# Tuning a nanobody against a Dyadobacter NTF2 family protein

The target is a nuclear transport factor 2 (NTF2) family protein from Dyadobacter: MIDMKQFSNEWIEAWNDHDIEKILSHYSEDIEFYSPIIKQLGTNSEGVIRDKNTLKDYFQKALGLYPDLFFNLHEILVGTESLILFYSSVNNKKSAEFMQFDQEGKINFVRAHYN

The starting binder is a 126-residue nanobody: EVQLQASGGGLVQAGGSLRLSCAASGRVDIGLPMAWFRQAPGKEREFVTAIFLQSDGTSYTDSVKGRFTISRDNAKNTVYLEMNSLKPEDTAVYYCATSRSLFILDSSRESEFDYWGQGTQVTVSS

Modelled complex:
């Protein structure tokens, strides 16, 4: 069983370190990553990324566009083999990410939400 | 940092046409959403139209639908507003705006936009 609080802190730290390999180490090769940002950027009209190399490129783009990116974790909500992280990000926008975990403790499904 | 330059305003008779341009410079490589707002004398600034990165994500305030068309030339980092069938009530300073945020929840709200051009005057005589 994953320690969800520890996982969340490590995930936030990886992003705040701008460490792409540390960030990606949290994700499964089988990842399905849904985000309205993916739709608005025109990367994929369905708003989903289904392969880890494409996800790396997407995350690297975000880190490059926001060199001052820093996430402030507010809450976590724990579910069955899943969690929701609620945090503040760029431009003081709020983010809520649903994450589902595989048997190895890697994220294999995400639905990201923004205001 | 993004800088916006609006141009193309002028004086036109009712029923006439104008084309406004908004040129973006600086950090424009992410293709941010672009919007037009306008402010008539003595009134609050109001939303006119917006275009998103995919060009099929346009929205218009009801009073300009069918008369105004927003478009974008990514190669020139420029957004255009084609205004047809102009009415005296279209008289206003027209402002273009964009955001540093990758996601815009409500393009009709001024608070979604971080960068504003100086505006260009449109005057429609009856």
């Amino acid at each position: 069983m994953i320690d969800m609080k520890q996982f969340s802190n490590e995930w936030i730290e990886a992003w705040n370190d701008h460490d792409i390999e540390k960030i990606l180490s949290h994700y499964s090769e089988d990842i399905e990553f849904y985000s309205p940002i993916i739709k608005q950027l025109g990367t994929n009209s369905e708003g989903v990324i289904r392969d880890k190399n494409t996800l790396k490129d997407y995350f690297q783009k975000a880190l490059g566009l926001y060199p001052d990116l820093f996430f402030n974790l507010h809450e976590i909500l724990v579910g069955t083999e899943s969690l929701i992280l609620f945090y503040s990000s760029v431009n003081n926008k709020k983010s809520a990410e649903f994450m589902q975990f595989d048997q190895e403790g890697k994220i294999n499904f995400v639905r990201a939400h923004y205001n | 940092e993004v800088q916006l330059q609006a141009s193309g305003g002028g004086l036109v008779q009712a029923g006439g046409s104008l084309r406004l341009s908004c040129a973006a410079s600086g950090r424009v490589d992410i293709g941010l959403p672009m919007a037009w707002f306008r402010q008539a004398p003595g009134k609050e600034r109001e939303f006119v139209t917006a275009i998103f990165l995919q060009s099929d994500g346009t929205s218009y305030t009801d009073s300009v639908k069918g008369r105004f068309t927003i478009s974008r030339d990514n190669a020139k980092n420029t957004v255009y507003l084609e205004m047809n069938s102009l009415k005296p009530e279209d008289t206003a300073v027209y402002y273009c705006a964009t955001s540093r945020s990758l996601f815009i929840l409500d393009s009709s709200r001024e608070s979604e936009f971080d960068y504003w051009g100086q505006g260009t005057q449109v005057t429609v005589s009856s």

Both chains are numbered sequentially, without an antibody numbering scheme. The site combines helical target residues (P36, I37, Q40, L65), loop residues (Y66, N91, N115) and strand residues (K93, Y114). The nanobody reaches it mainly through CDR3, with help from CDR1 and CDR2.

All structures and outcomes here come from prediction, not measurement, and real binding may differ. Each candidate makes substitutions in the best nanobody so far, called the parent, and is compared with it.

## 1. I30G/Q54V/F103Y

In the parent, I30 of CDR1 rests against target L65, Q54 of CDR2 grazes target L41, and F103 of CDR3 nestles among target P36, I37, Q40 and Y114. Is I30G/Q54V/F103Y predicted to bind more weakly or more strongly?

Result: More weakly, most likely. No reliable pose emerges. Glycine gives up a hydrophobic contact, but the three effects can't be separated.

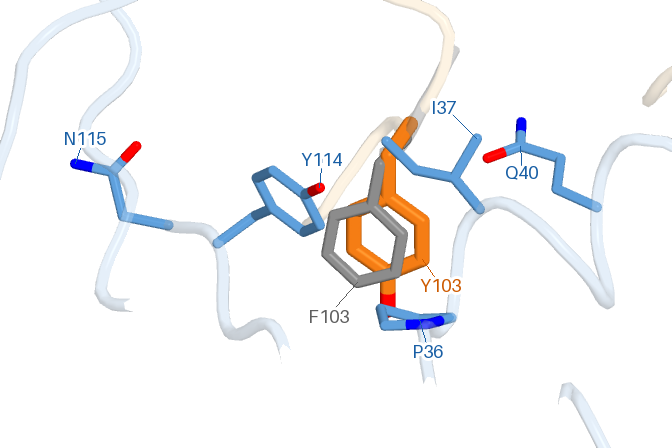
F103Y beside target P36, I37, Q40, Y114 and N115, with the old side chain gray, the new one orange and target residues blue. Each close-up shows one of several predicted models, with close polar atoms joined by dashes; the text goes by what most predictions agree on, which may be fewer bonds.

## 2. F52Y/L53F/S101L

In CDR2, F52 leans on target Q40, while L53 has no lasting contact. S101 in CDR3 hydrogen-bonds to target N91. Does F52Y/L53F/S101L weaken predicted binding?

Result: Yes, it does, and the pose is uncertain. Leucine lacks serine's hydroxyl and needs more room, which may contribute.

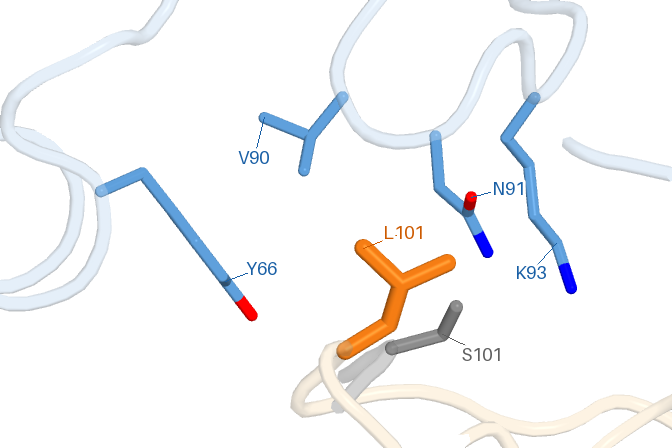
S101L with target Y66, V90, N91 and K93.

## 3. D114H

The nanobody's D114, in CDR3, also hydrogen-bonds to target N91. Before D114H goes on an order sheet, should we expect it to hurt binding?

Result: Yes, predicted binding suffers. Without a dependable pose, we can only infer that histidine's ring is a poor stand-in for the compact carboxylate here.

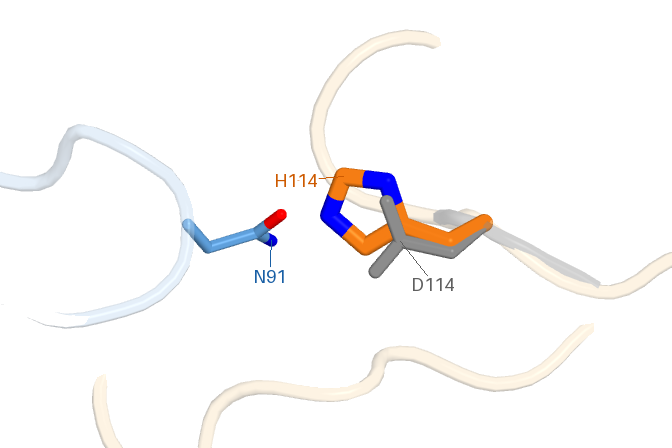
D114H overlaid on the parent's pose, near target N91.

## 4. D29F

D29 in CDR1 just brushes target L65. Would the model have D29F binding more weakly than the parent, or more strongly?

Result: More weakly. Phenylalanine seems a natural partner for leucine, but the candidate finds no convincing pose, and the contacts don't explain why.

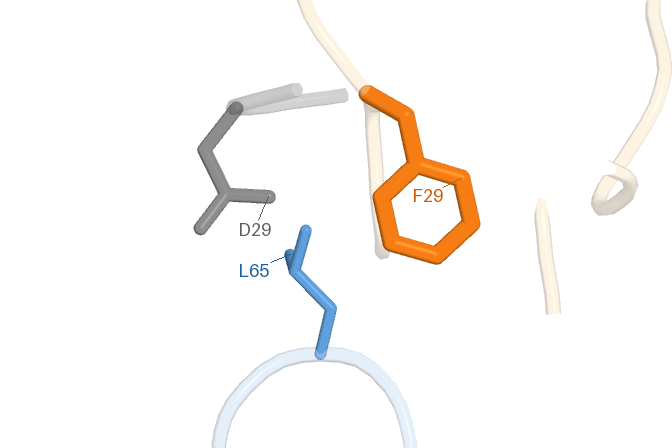
D29F overlaid on the parent's pose, near target L65.

## 5. F103Y

This candidate adds only a hydroxyl to the CDR3 ring that sits among target P36, I37, Q40 and Y114. Does F103Y weaken modelled binding?

Result: Yes, and the pose is unresolved. A hydroxyl needs space and a polar partner, which this parent's arrangement may not offer.

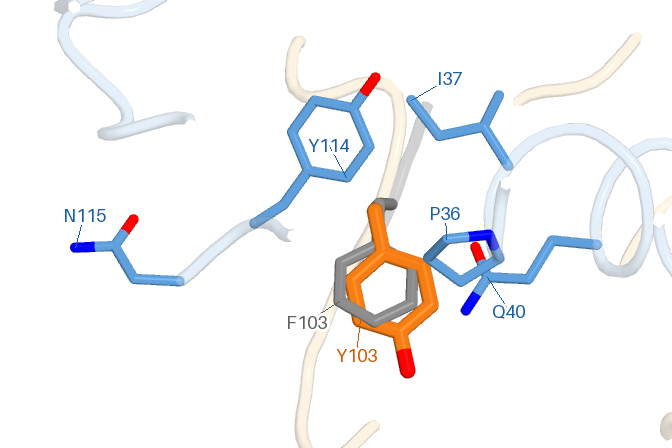
F103Y with target P36, I37, Q40, Y114 and N115.

## 6. G57I/F103Y/D114H

G57 in CDR2 has no regular target contact. F103 fills the patch around target I37, and D114 bonds to target N91. Is G57I/F103Y/D114H expected to hurt binding?

Result: No, it is predicted to be essentially neutral, so the parent stays. F103Y and D114H each lose alone, which hints that G57I compensates, though the pose is too uncertain to show how.

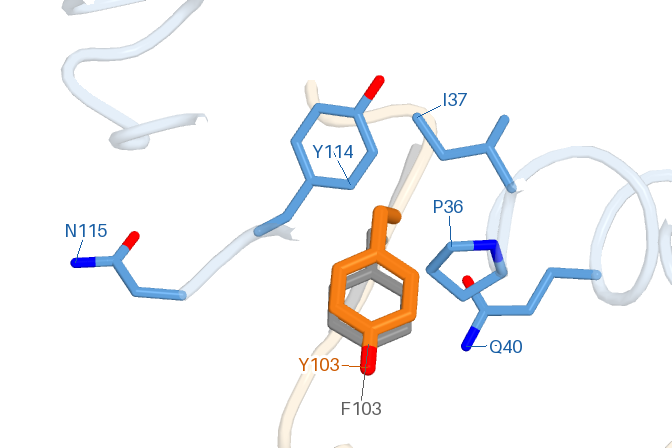
F103Y among target P36, I37, Q40, Y114 and N115.

## 7. R27K/L53K/I104G

R27 in CDR1 lies against target L65 and hydrogen-bonds to its backbone. L53 has no stable partner, and the backbone of I104 in CDR3 bonds to target Q40. Is R27K/L53K/I104G predicted to bind more weakly or more strongly?

Result: More weakly, most likely, with no trustworthy pose. Glycine can still make a backbone bond, but its flexibility may loosen the loop. Either lysine could also be responsible.

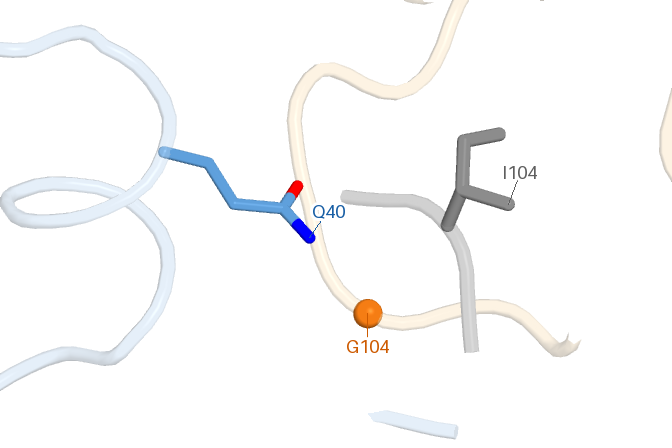
I104G overlaid on the parent's pose, near target Q40.

## 8. G57I/F103Y/F113Y

Neither G57 nor CDR3's F113 steadily touches the target, while F103 meets target P36, I37, Q40 and Y114. Does G57I/F103Y/F113Y weaken predicted binding?

Result: No, it strengthens it, and this becomes the parent. Y103 keeps the ring's contacts and adds target N115. I57 grazes target K39, D29 settles against target L65, and Y113 still has no steady contact. Since F103Y loses alone, its companions probably matter, but their shares are unknown.

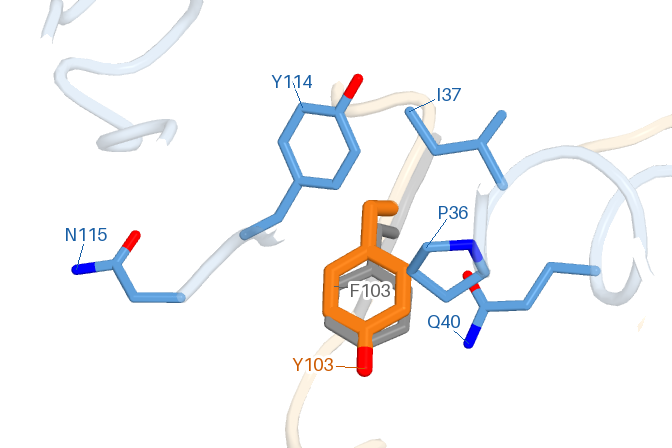
F103Y next to target P36, I37, Q40, Y114 and N115.

## 9. R27G/F52Y/Y103N

In this parent, R27 bonds to the backbone of target L65, F52 touches target Q40, and Y103 spans target P36, I37, Q40, Y114 and N115. Before ordering R27G/F52Y/Y103N, should we expect it to hurt binding?

Result: Yes, predicted binding suffers badly, and no firm pose remains. Asparagine can't cover the surface an aromatic ring does, a plausible cause alongside the lost arginine.

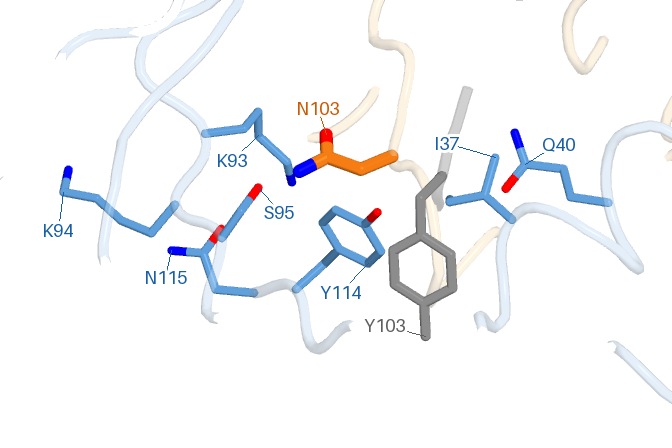
Y103N with target I37, Q40, K93, K94, S95, Y114 and N115.

## 10. R27Y/S55V/S101Y

Three hydrogen bonds are involved: R27 to the backbone of target L65, S55 of CDR2 to the backbone of target Q40, and S101 to target N91. Would R27Y/S55V/S101Y be expected to bind more weakly or more strongly?

Result: Far more weakly, with no settled pose. Valine has no hydroxyl and tyrosine is much larger than serine, so several polar links may fail together.

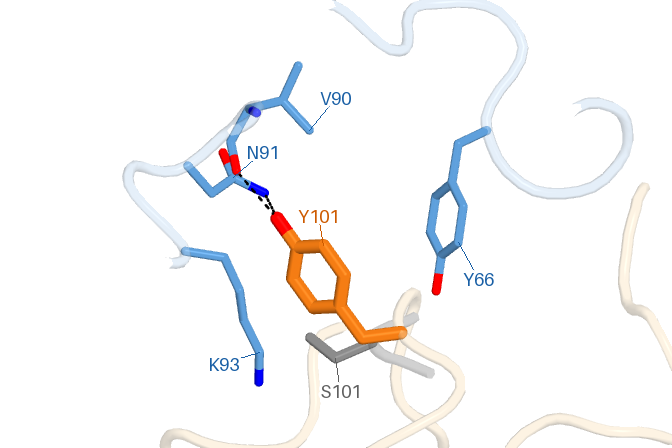
S101Y with target Y66, V90, N91 and K93.

## 11. P33A

P33 in CDR1 makes no sustained contact with the target. Does P33A weaken modelled binding?

Result: No, it strengthens it, and P33A is carried forward. A33 makes no steady contact either, but other residues shift. L32 now meets target Q40, and Q54 rests against target K61 and L65. Meanwhile, R100 loses its packing with target N91, and L102 its backbone bond to target Y66. Removing proline's backbone constraint probably lets the loops seat differently.

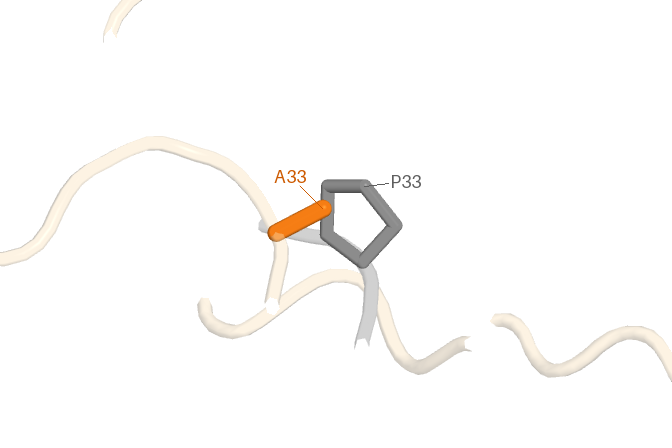
P33A, with no target residue close enough to draw.

## 12. Q54E/S101A/L105G

Q54 lies against target L41, K61 and L65. S101 bonds to target N91, touches target K93, and uses its backbone to bond to target Y66. L105 in CDR3 contacts target N115. Is Q54E/S101A/L105G predicted to hurt binding?

Result: No, it comes out essentially neutral, and the parent stays. E54 keeps its neighbors and adds a salt bridge to K61. A101 retains Y66 and K93 but loses the N91 bond, and G105 lets go of N115. The gain may offset the losses, or each may matter little.

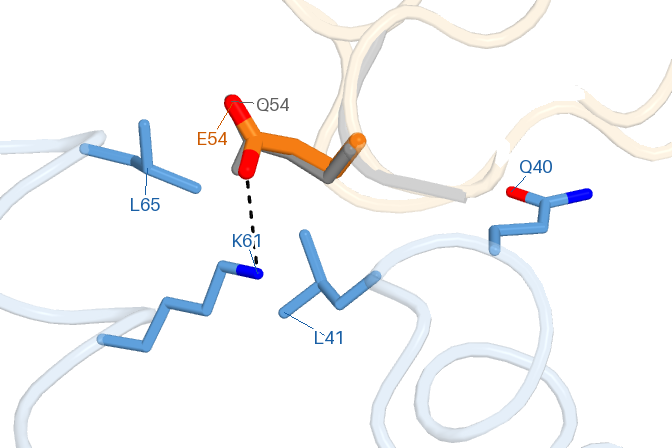
Q54E with target Q40, L41, K61 and L65.

## 13. L102G/Y103Q/I104R

In this stretch of CDR3, L102 touches target I37 and Y66, Y103 covers target P36, I37, Q40 and Y114, and I104's backbone bonds to target Q40. Is L102G/Y103Q/I104R predicted to bind more weakly or more strongly?

Result: Far more weakly, most likely. The model can't place the nanobody reliably. Losing three consecutive hydrophobic side chains probably dismantles the center of the interface.

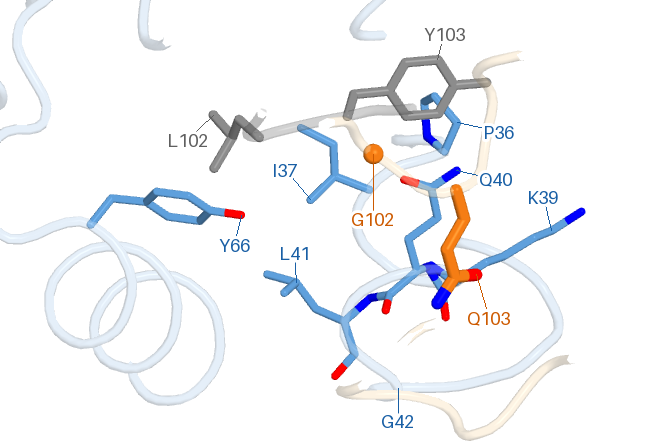
Y103Q and L102G overlaid on the parent's pose, with target P36, I37, K39, Q40, L41, G42 and Y66.

## 14. D29F

In the current parent, D29 only skims target L65 and P67. Does D29F weaken predicted binding?

Result: No, it strengthens it, giving a new parent. F29 lies against target L65 and Y66, good company for an aromatic ring. The same substitution loses in candidate 4, so the intervening changes, perhaps P33A in the same loop, apparently let the ring reach this surface.

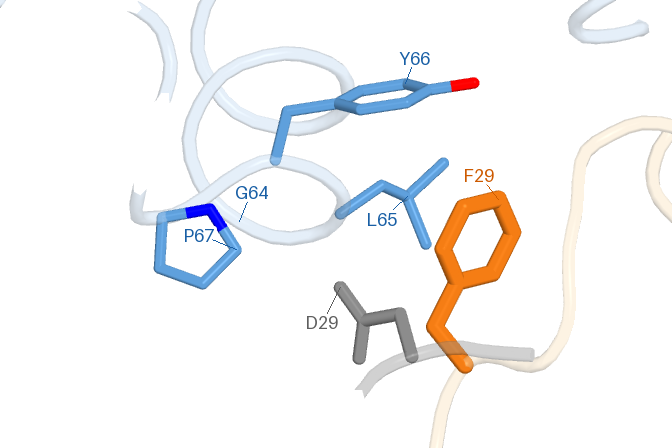
D29F with target G64, L65, Y66 and P67.

## 15. F29I

F29 rests against target L65 and Y66, and isoleucine is also hydrophobic. Before F29I goes on an order sheet, should we expect it to hurt binding?

Result: Yes, predicted binding suffers. I29 holds no steady target contact. The shorter, branched side chain seems to lack the ring's reach and flat face.

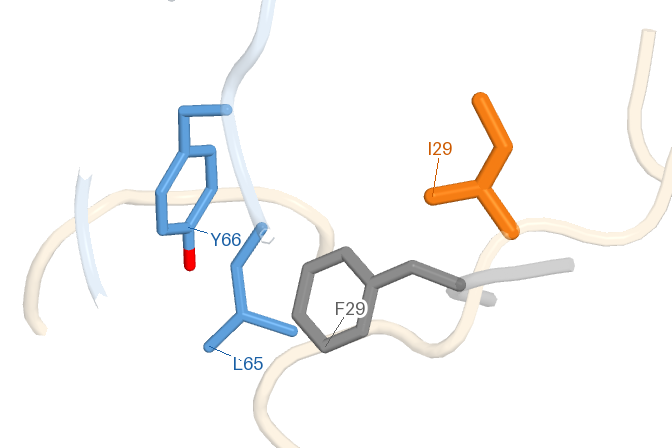
F29I with target L65 and Y66.

## 16. F29M/S55H/L105Y

F29 contacts target L65 and Y66, S55 bonds to the backbone of target Q40, and L105 touches target N115. Would F29M/S55H/L105Y be expected to bind more weakly or more strongly?

Result: Far more weakly. H55 bonds to the backbones of target K39 and Q40 and presses against Q40, L41 and G42. However, M29 only grazes L65, and Y105 scarcely reaches N115. Those losses may outweigh histidine's new contacts, or histidine itself may displace the binder.

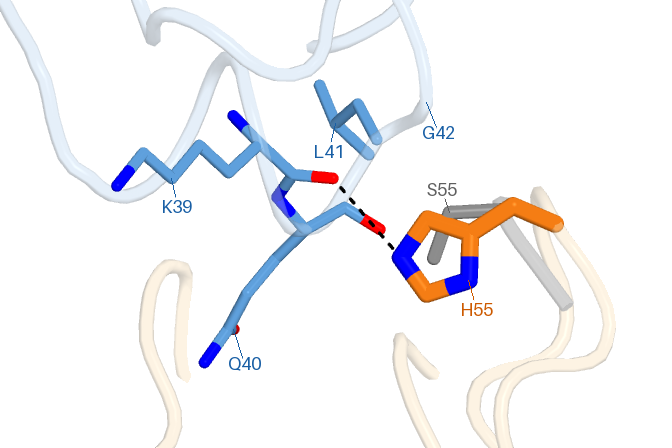
S55H with target K39, Q40, L41 and G42.

## 17. R100S/E112D/D114N

In CDR3, R100 lightly touches target L65, Y66, V90 and N91. E112 forms a salt bridge with target K93, and D114 bonds to target N91. Does R100S/E112D/D114N weaken modelled binding?

Result: Yes, severely, and the pose becomes unreliable. The shorter D112 may miss K93, while the other two substitutions remove charges that could organize the loop. None is tested alone.

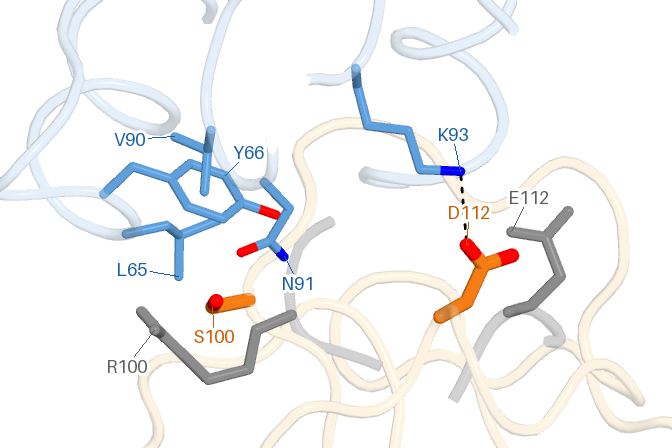
R100S and E112D with target L65, Y66, V90, N91 and K93.

## What this target wants

The best design overall is candidate 14, which carries D29F/P33A/G57I/F103Y/F113Y: EVQLQASGGGLVQAGGSLRLSCAASGRVFIGLAMAWFRQAPGKEREFVTAIFLQSDITSYTDSVKGRFTISRDNAKNTVYLEMNSLKPEDTAVYYCATSRSLYILDSSRESEYDYWGQGTQVTVSS

It is predicted to bind far better than the starting nanobody, with a well-defined interface.

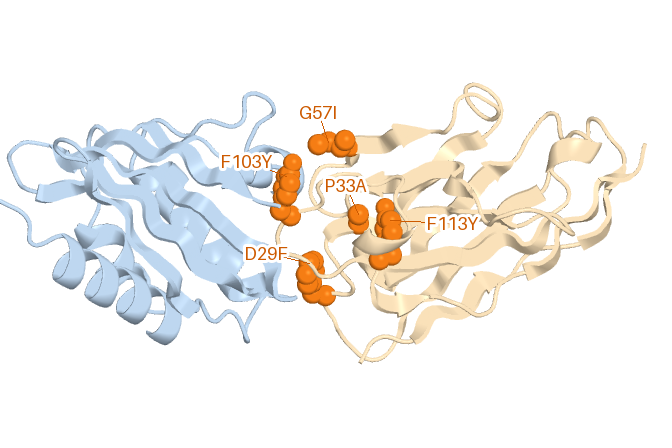
The final complex, with the target pale blue, the binder pale orange and side chains that differ from the start as orange spheres.

The predictions favor a hydrophobic CDR3 center. An aromatic ring at binder position 103 covers target P36, I37, Q40 and Y114. Beside it, L102 meets target Y66 and L69, I104's backbone bonds to target Q40, and L105 touches target N115. Once the other retained substitutions are present, a second ring, F29, suits target L65 and Y66 better than aspartate or isoleucine does.

Around that center, the favored design keeps a set of polar links: S101 and D114 to target N91, E112 to target K93, Q54 to target K61, and S55 to the backbone of target Q40. L32 and F52 also flank target Q40, and I57 rests against target K39. Away from direct contact, alanine is preferred to proline at binder position 33.

The predictions discourage small or polar replacements across binder positions 102 to 104, bulky residues at 101, and disturbing several polar links at once, though this evidence comes from combined substitutions. They also reward retesting: both D29F and F103Y lose alone on the starting nanobody, yet belong to the design with the best predicted binding.